Researcher: A proline in a loop, just beyond a set of strands rich in small and polar side chains, marks this site on a DUF4183 domain-containing protein from Eubacteriales.

The target sequence is MVREGDNKMALKLFKLAATAPAITDTNYYYTATAAITVASGASFQLSRTKWSTGSGGTPASFPAKSNGYYNLVVNGVLQQSVFYSVNTASNIHLLNPGTSSYTIPRSAPITLGLAKIDQNSVVIP

The starting minibinder is SLFEQLERDLRELRRIFRRVIRDVVRQMIEDGESSREDIRNMVRELLQKEYDMAMEIVDKFLAAL

This is the structural model for those sequences.
């Protein structure tokens, strides 16, 4: 015989199997000290030693994205992933797979964000 | 034709990415901070980016049918 209380208990038990994601963000900062022009089919290396963490200092490495993603923002504009690559050991490469050149002005802020997604089991009372 | 456009777009994409790959690999070697494995991994990533753009070209072709 199913009681009204049984329906509430079954709903709670069903939720005990739910997985809750956790998202963490890490940000790295670079400021162009001179204008950067990248011709079609060229690249430009953003040296690790000119990047900083949110707490200051230079990053020892760039984390692999693993089960997350990078976001690169150049002078306030989010870049498509085809316009950069992260060498986790050393540098970030600006890429130009387009047909025309682009220029990043001097003092333009450049931010690399890493969003990681972790999966945690949640016990629902 | 749609077929000629597909061929042209894929050929141009390949041409541009050959230059990007060469330039990035040169920079990594000249910088002296990258291992052979780092270079290999970077080339794999660049080839993946080319593949993703190629599939956008294919999708454009299919949408025009």
């Amino acid at each position: 015989m199913v009681r009204e209380g049984d329906n509430k208990m079954a709903l709670k038990l069903f939720k005990l199997a739910a997985t809750a994601p956790a998202i963490t963000d890490t940000n790295y900062y670079y400021t162009a000290t001179a204008a950067i022009t990248v011709a079609s089919g060229a690249s430009f290396q953003l040296s690790r030693t000119k990047w900083s963490t949110g707490s200051g200092g230079t990053p020892a490495s760039f984390p692999a994205k693993s089960n997350g993603y990078y976001n690169l923002v150049v002078n306030g504009v989010l870049q498509q992933s085809v316009f950069y690559s992260v060498n986790t050991a050393s540098n970030i490469h600006l890429l130009n797979p387009g047909t025309s050149s682009y220029t990043i002005p001097r003092s333009a802020p450049i931010t690399l964000g890493l969003a990681k997604i972790d999966q945690n089991s949640v016990v629902i009372p | 034709s749609l077929f000629e456009q597909l061929e042209r777009d894929l050929r141009e994409l390949r041409r541009i990415f050959r230059r990007v790959i060469r330039d990035v690999v040169r920079q990594m070697i000249e910088d002296g901070e990258s291992s052979r494995e780092d270079i290999r991994n970077m080339v794999r990533e660049l080839l993946q980016k080319e593949y993703d753009m190629a599939m956008e070209i294919v999708d454009k072709f299919l949408a025009a049918l």

How do they meet?

Modeller: The structures here are computed, and every verdict on binding comes from calculation rather than experiment. The binder uses two helices joined by a loop. Its first helix runs from that proline, the target's P97, past the target's G41, S43 and H93. Its second lies over the target's V82, S85 and L95. Each variant is compared with the reference, the best design so far, which is initially the starting sequence.

Researcher: What does V20M do, in the first helix?

Modeller: It is predicted to boost binding. Valine rests against the target's G41 and L95, while the longer, flexible methionine also reaches A42, N96 and P97. That wider coverage seems to outweigh the loss of hydrogen bonds from the binder's D23 to the target's S43. This variant becomes the reference.

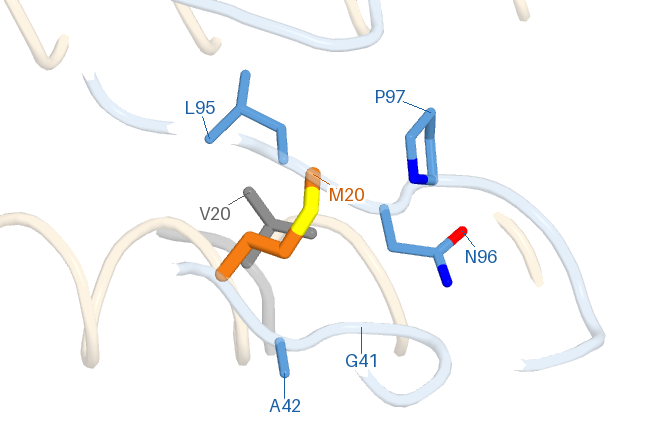
V20M is shown by the target's G41, A42, L95, N96 and P97, with the old side chain gray, the new one orange and target residues blue. The close-ups each come from a single predicted structure, whose polar contacts are dashed; some don't hold up in repeat predictions, and the text doesn't count them.

Researcher: How about Q27E in the first helix, with L46Q in the second?

Modeller: Predicted affinity falls sharply. The binder's Q27 hydrogen-bonds to the target's S43 and H93 and leans on Q45, but glutamate keeps only the H93 bond. At binder position 46, glutamine merely grazes the target's L95, where leucine is snug. The binder's M42 also loses its packing. Either edit could be responsible.

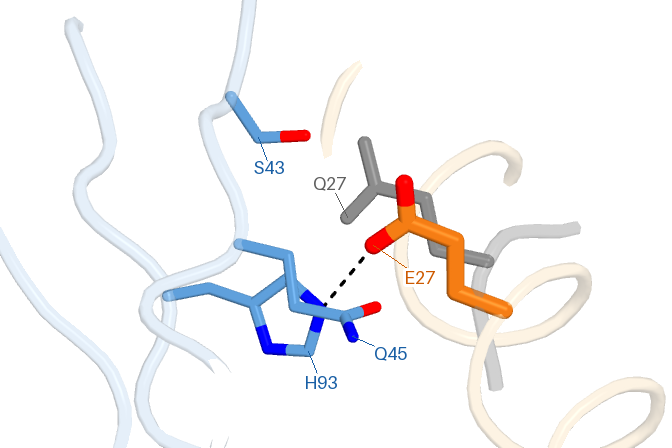
Q27E is shown with the target's S43, Q45 and H93.

Researcher: And Q27E alone?

Modeller: It underperforms in silico, though less severely. Again the bond to the target's H93 survives while the S43 and Q45 contacts go. Glutamate cannot donate a hydrogen bond as glutamine can, and it adds a negative charge one turn from the binder's D23, which may hinder its placement. The milder loss suggests that L46Q adds to the damage in this background.

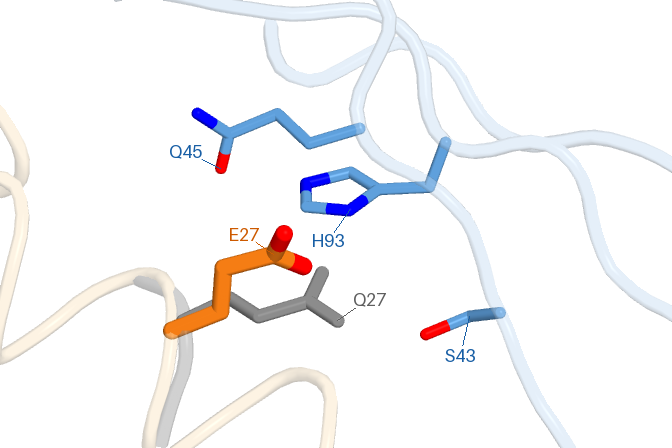
Q27E appears beside the target's S43, Q45 and H93.

Researcher: What about E33G, in the connecting loop?

Modeller: That is expected to be a much weaker binder. The binder's E33 forms a salt bridge with the target's R48 and sits against S90; glycine holds no lasting contact. Hydrogen bonds from the binder's D31 and E45 disappear too. Losing the charge pair and making the loop more flexible probably both contribute.

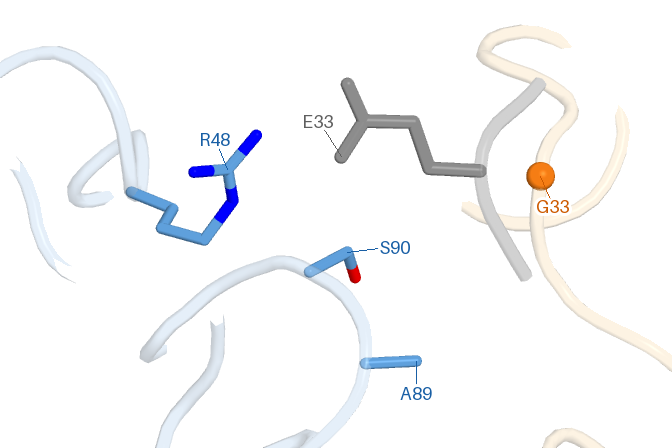
E33G is drawn with the target's R48, A89 and S90.

Researcher: Suppose Q27E comes with D38E, early in the second helix.

Modeller: The calculation strongly disfavors the pair. The binder's E27 keeps contact with the target's H93 and Q45 but misses S43. The binder's D38 only brushes the target's N87 and A89, whereas the longer glutamate settles against A89. Meanwhile the binder's D31 loses its bond to the target's N91, and the salt bridge to R48 breaks. Disturbance around the loop may explain why this fares worse than Q27E alone.

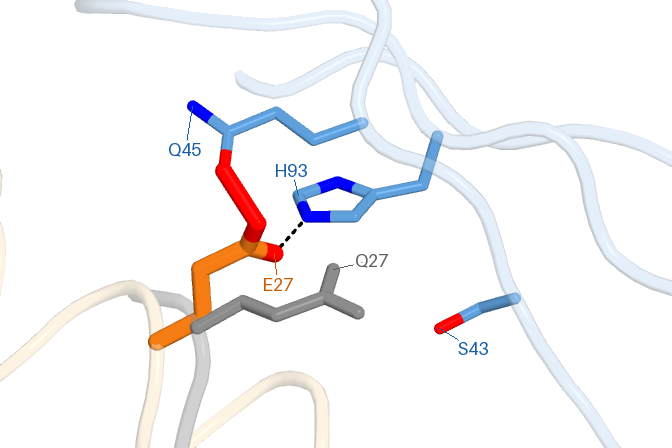
Q27E is displayed with the target's S43, Q45 and H93.

Researcher: What happens with E45D, in the second helix?

Modeller: Predicted affinity is essentially unchanged. Both acids hydrogen-bond to the target's S85, so the shorter one apparently reaches well enough. The binder's K49 gains some packing on that serine, without evident benefit. The reference keeps glutamate.

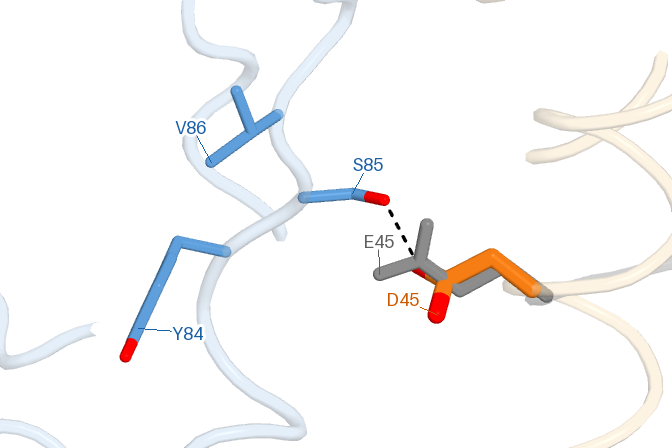
E45D is shown alongside the target's Y84, S85 and V86.

Researcher: And D23T in the first helix, with S34N in the loop?

Modeller: They are predicted to diminish binding. Threonine, like aspartate, only skims the target's G41 and S43, and asparagine preserves serine's hydrogen bond to the target's N87. The losses lie nearby: the binder's V24 and Q27 both let go of the target's H93, and M20 leaves A42. The first helix may sit less well, though neither edit can be singled out.

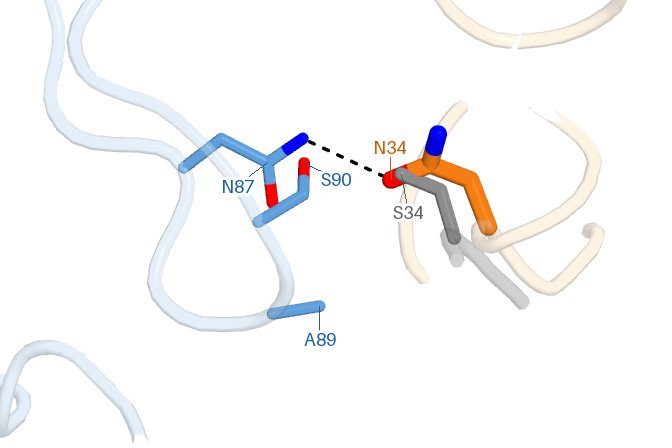
S34N is drawn beside the target's N87, A89 and S90.

Researcher: What about D23S together with Q27E?

Modeller: This variant outperforms the reference in silico. Serine hydrogen-bonds to the target's S43, which aspartate hardly touches. The binder's E27 now bonds to both S43 and H93 and lies along the target's strand from S43 through F44 to Q45. Since Q27E alone is disfavored, context matters: plausibly, replacing the neighbouring acid with a small neutral residue lets glutamate settle in. Both edits enter the reference.

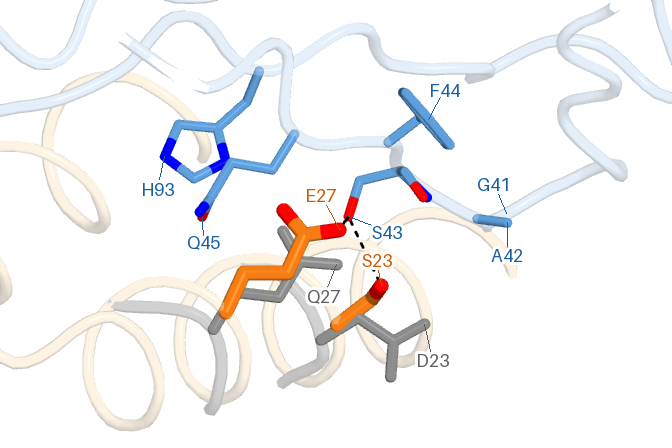
Q27E and D23S are shown with the target's G41, A42, S43, F44, Q45 and H93.

Researcher: How do L46Q and E50H fare, both in the second helix?

Modeller: Predicted affinity rises. The binder's position 46 trades leucine's packing on the target's L95 for a hydrogen bond to S85, and the binder's K49 makes the same exchange. Position 50 has no persistent target contact before or after, although the edit removes a negative charge. Polar partners may suit S85, but L46Q seems unhelpful in the earlier background and the credit cannot be divided here. Both edits are carried forward.

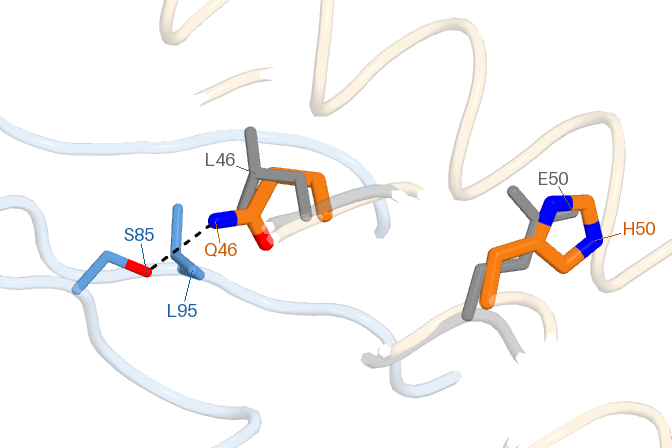
L46Q and E50H are shown with the target's S85 and L95.

Researcher: What of I16F in the first helix, with M53L in the second?

Modeller: The pair underperforms badly in silico. In the reference, the binder's I16 rests on the target's P97 and T99, and its M53 on V82 and P97, so they flank the proline. The variant has no reliable predicted placement, leaving no new contacts to read. A bulky ring or a shorter, branched chain might spoil that fit.

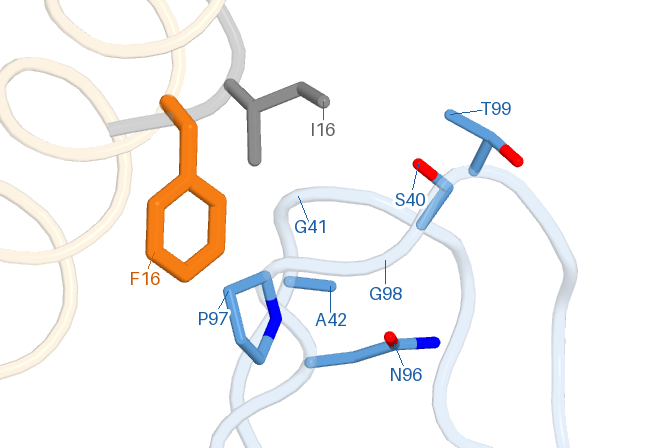
I16F is drawn near the target's S40, G41, A42 and N96 through T99.

Researcher: And S23G in the first helix, with K49F in the second?

Modeller: Predicted affinity drops steeply. Glycine gives up serine's bonds to the target's S43. The binder's K49 bonds to the target's S85 and the backbone of S81 and Y84; phenylalanine cannot, and instead lies against V82, F83 and P97. The binder shifts, losing the backbone bond between its M20 and the target's G41. The new nonpolar contacts apparently do not replace the lost polar ones.

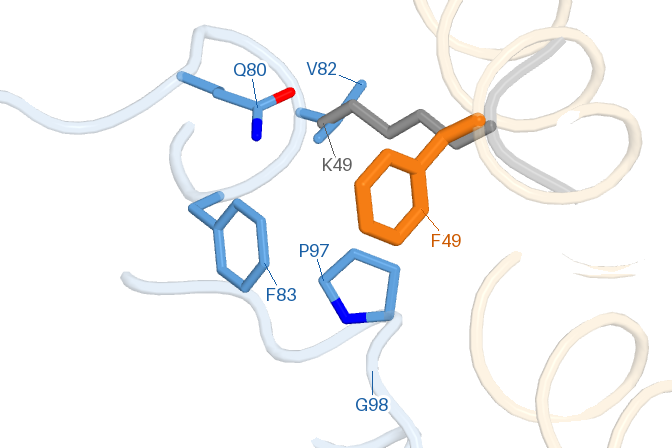
K49F is shown with the target's Q80, V82, F83, P97 and G98, the old binder laid onto the new pose.

Researcher: What about M20F in the first helix, with M42T in the second?

Modeller: This is expected to be a far weaker binder, and its position on the target becomes uncertain. In the reference, the binder's M20 fits between the target's G41 and the L95 to P97 stretch, while its M42 covers S85 and N87. A rigid ring may not fit the first space, and threonine may be too short for the second.

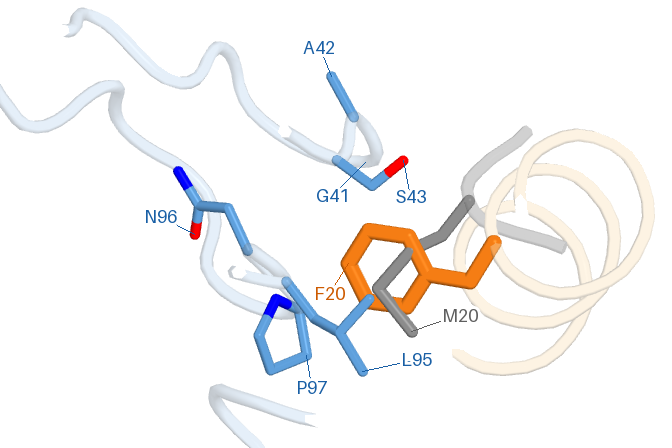
M20F appears with the target's G41, A42, S43, L95, N96 and P97.

Researcher: How does E27Y do by itself?

Modeller: It is heavily disfavored by the calculation. Tyrosine still lies against the target's S43, F44, Q45 and H93, but lacks glutamate's hydrogen bonds to S43, H93 and the backbone of F44 and Q45. Covering this strand seems insufficient without satisfying its polar groups.

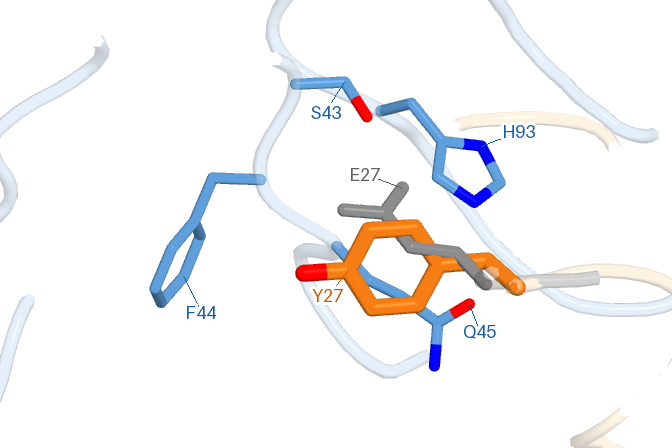
E27Y is shown against the target's S43, F44, Q45 and H93.

Researcher: And M20R with M53G?

Modeller: They are predicted to diminish binding greatly, and no dependable bound arrangement emerges. Both binder methionines touch the target's P97 in the reference. Arginine brings charge to a largely nonpolar patch, while glycine removes the side chain covering the target's V82 and tends to loosen helices. Either could be enough.

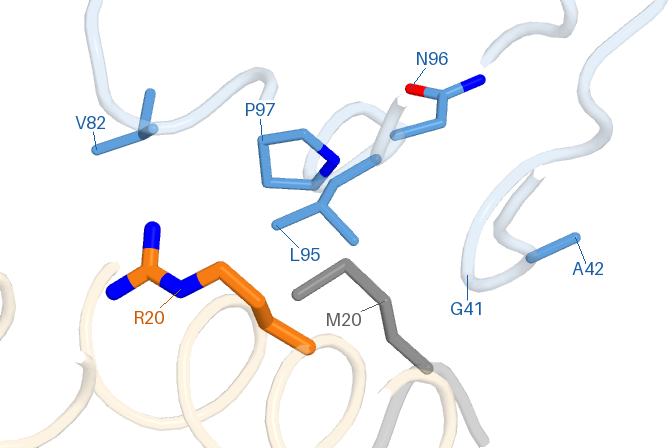
M20R is drawn with the target's G41, A42, V82, L95, N96 and P97.

Researcher: What does I16H do?

Modeller: Predicted affinity falls a long way. Isoleucine's packing on the target's P97 and T99 gives way to a model with no trustworthy docking position. With only one edit involved, this points to binder position 16 itself: a flat, polar ring is probably a poor match for the proline's hydrocarbon surface.

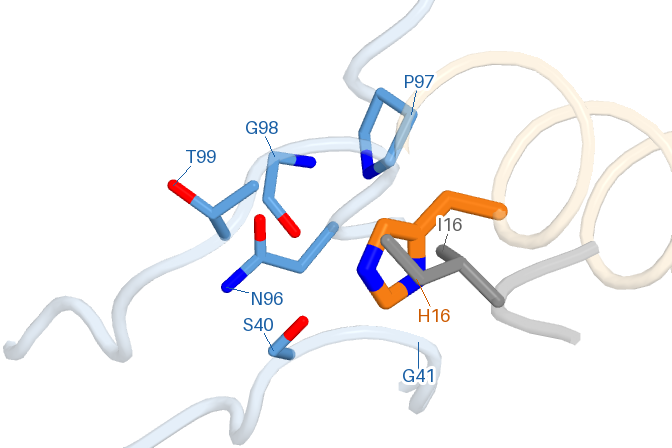
I16H is shown by the target's S40, G41 and N96 through T99.

Researcher: Suppose E27Y is combined with M53L.

Modeller: That variant greatly underperforms in silico and finds no convincing placement. It replaces both the glutamate bonded to the target's strand and the methionine on the target's V82 and P97. E27Y alone is already costly but retains a placement, so M53L may add trouble, though it is never seen in isolation.

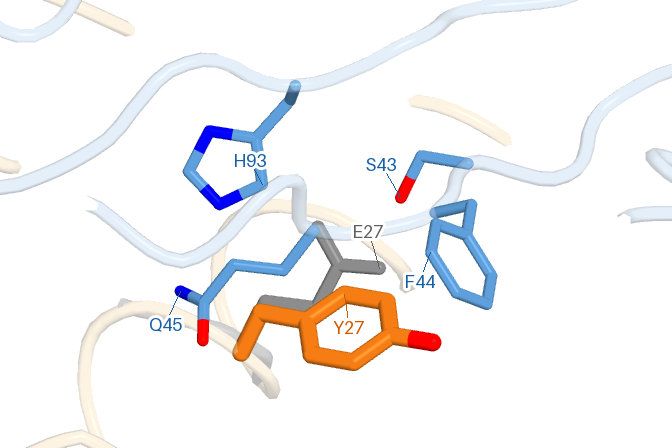
E27Y is displayed with the target's S43, F44, Q45 and H93.

Researcher: What about D38L?

Modeller: The calculation rates it about level with the reference, which stays. Leucine, like aspartate, makes only glancing contact with the target's N87 and A89. The binder's D31 switches from the target's S90 to Q45, and its E33 loses the salt bridge to R48. The contacts do not explain why that costs so little, and they caution against blaming the E33G result on the bridge alone.

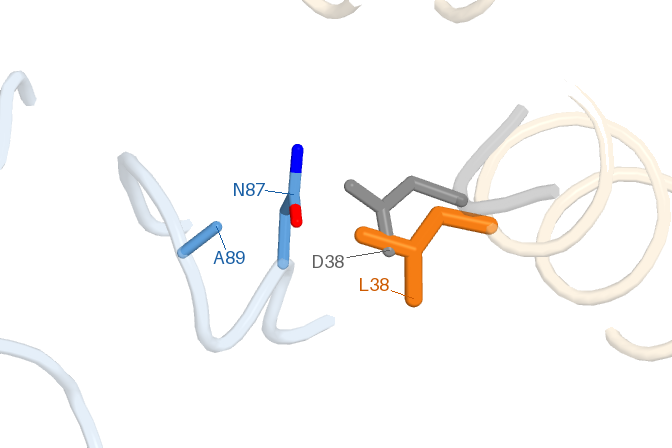
D38L is drawn beside the target's N87 and A89.

Researcher: And I16V with M28I, both in the first helix?

Modeller: Together they are expected to make a much weaker binder. The shorter valine keeps the target's P97 but no longer reaches T99. Isoleucine at binder position 28 packs on the target's H93, which methionine only brushes. However, the binder's F17 leaves the proline, and its S23 and E27 each lose some contact with the target's S43. The helix may be seated less well, through either edit.

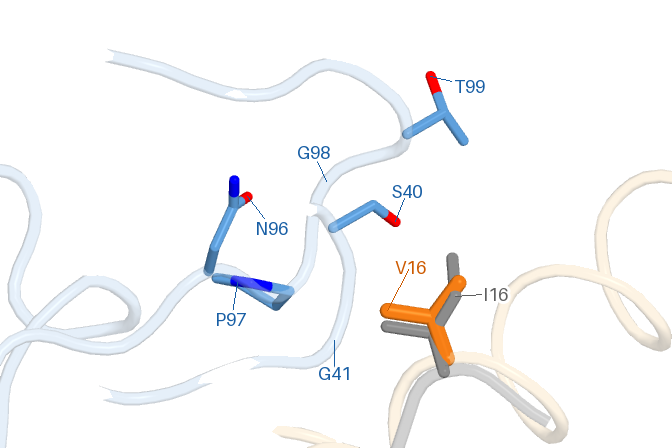
I16V is shown near the target's S40, G41 and N96 through T99.

Researcher: Which design comes out best overall?

Modeller: The one carrying V20M, D23S, Q27E, L46Q and E50H. It is predicted to bind far more strongly than the start, with a confidently modelled interface.

Its sequence is SLFEQLERDLRELRRIFRRMIRSVVREMIEDGESSREDIRNMVREQLQKHYDMAMEIVDKFLAAL

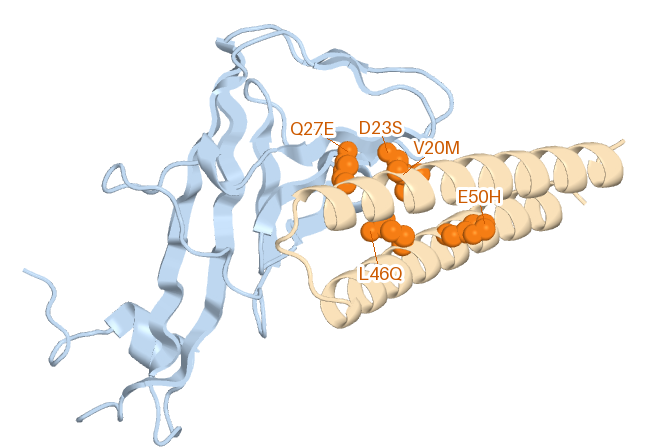
The whole final complex shows the target in pale blue, the binder in pale orange and side chains that differ from the start as orange spheres.

Researcher: So what does this target want from a binder?

Modeller: The predictions favor nonpolar side chains around the target's P97, supplied by the binder's I16, F17, M20 and M53. The clearest evidence is for methionine over valine at 20 and isoleucine over histidine at 16. Variants with rings at either position, or arginine at 20, fare poorly, though most carry another edit.

Along the target's S43 to Q45 strand and H93, they favor hydrogen bonding from a small serine at binder position 23 paired with glutamate at 27. That glutamate is disfavored while aspartate remains at 23, and tyrosine is a poor substitute for it.

Around the target's S85, the favored design offers polar partners: an acid of either length at binder position 45, glutamine at 46 alongside histidine at 50, and lysine at 49, which also reaches the target's backbone. In the binder's loop, the predictions favor keeping E33 near the target's R48 and avoiding glycine there. Throughout, they disfavor giving up well-placed hydrogen bonds for bulk alone.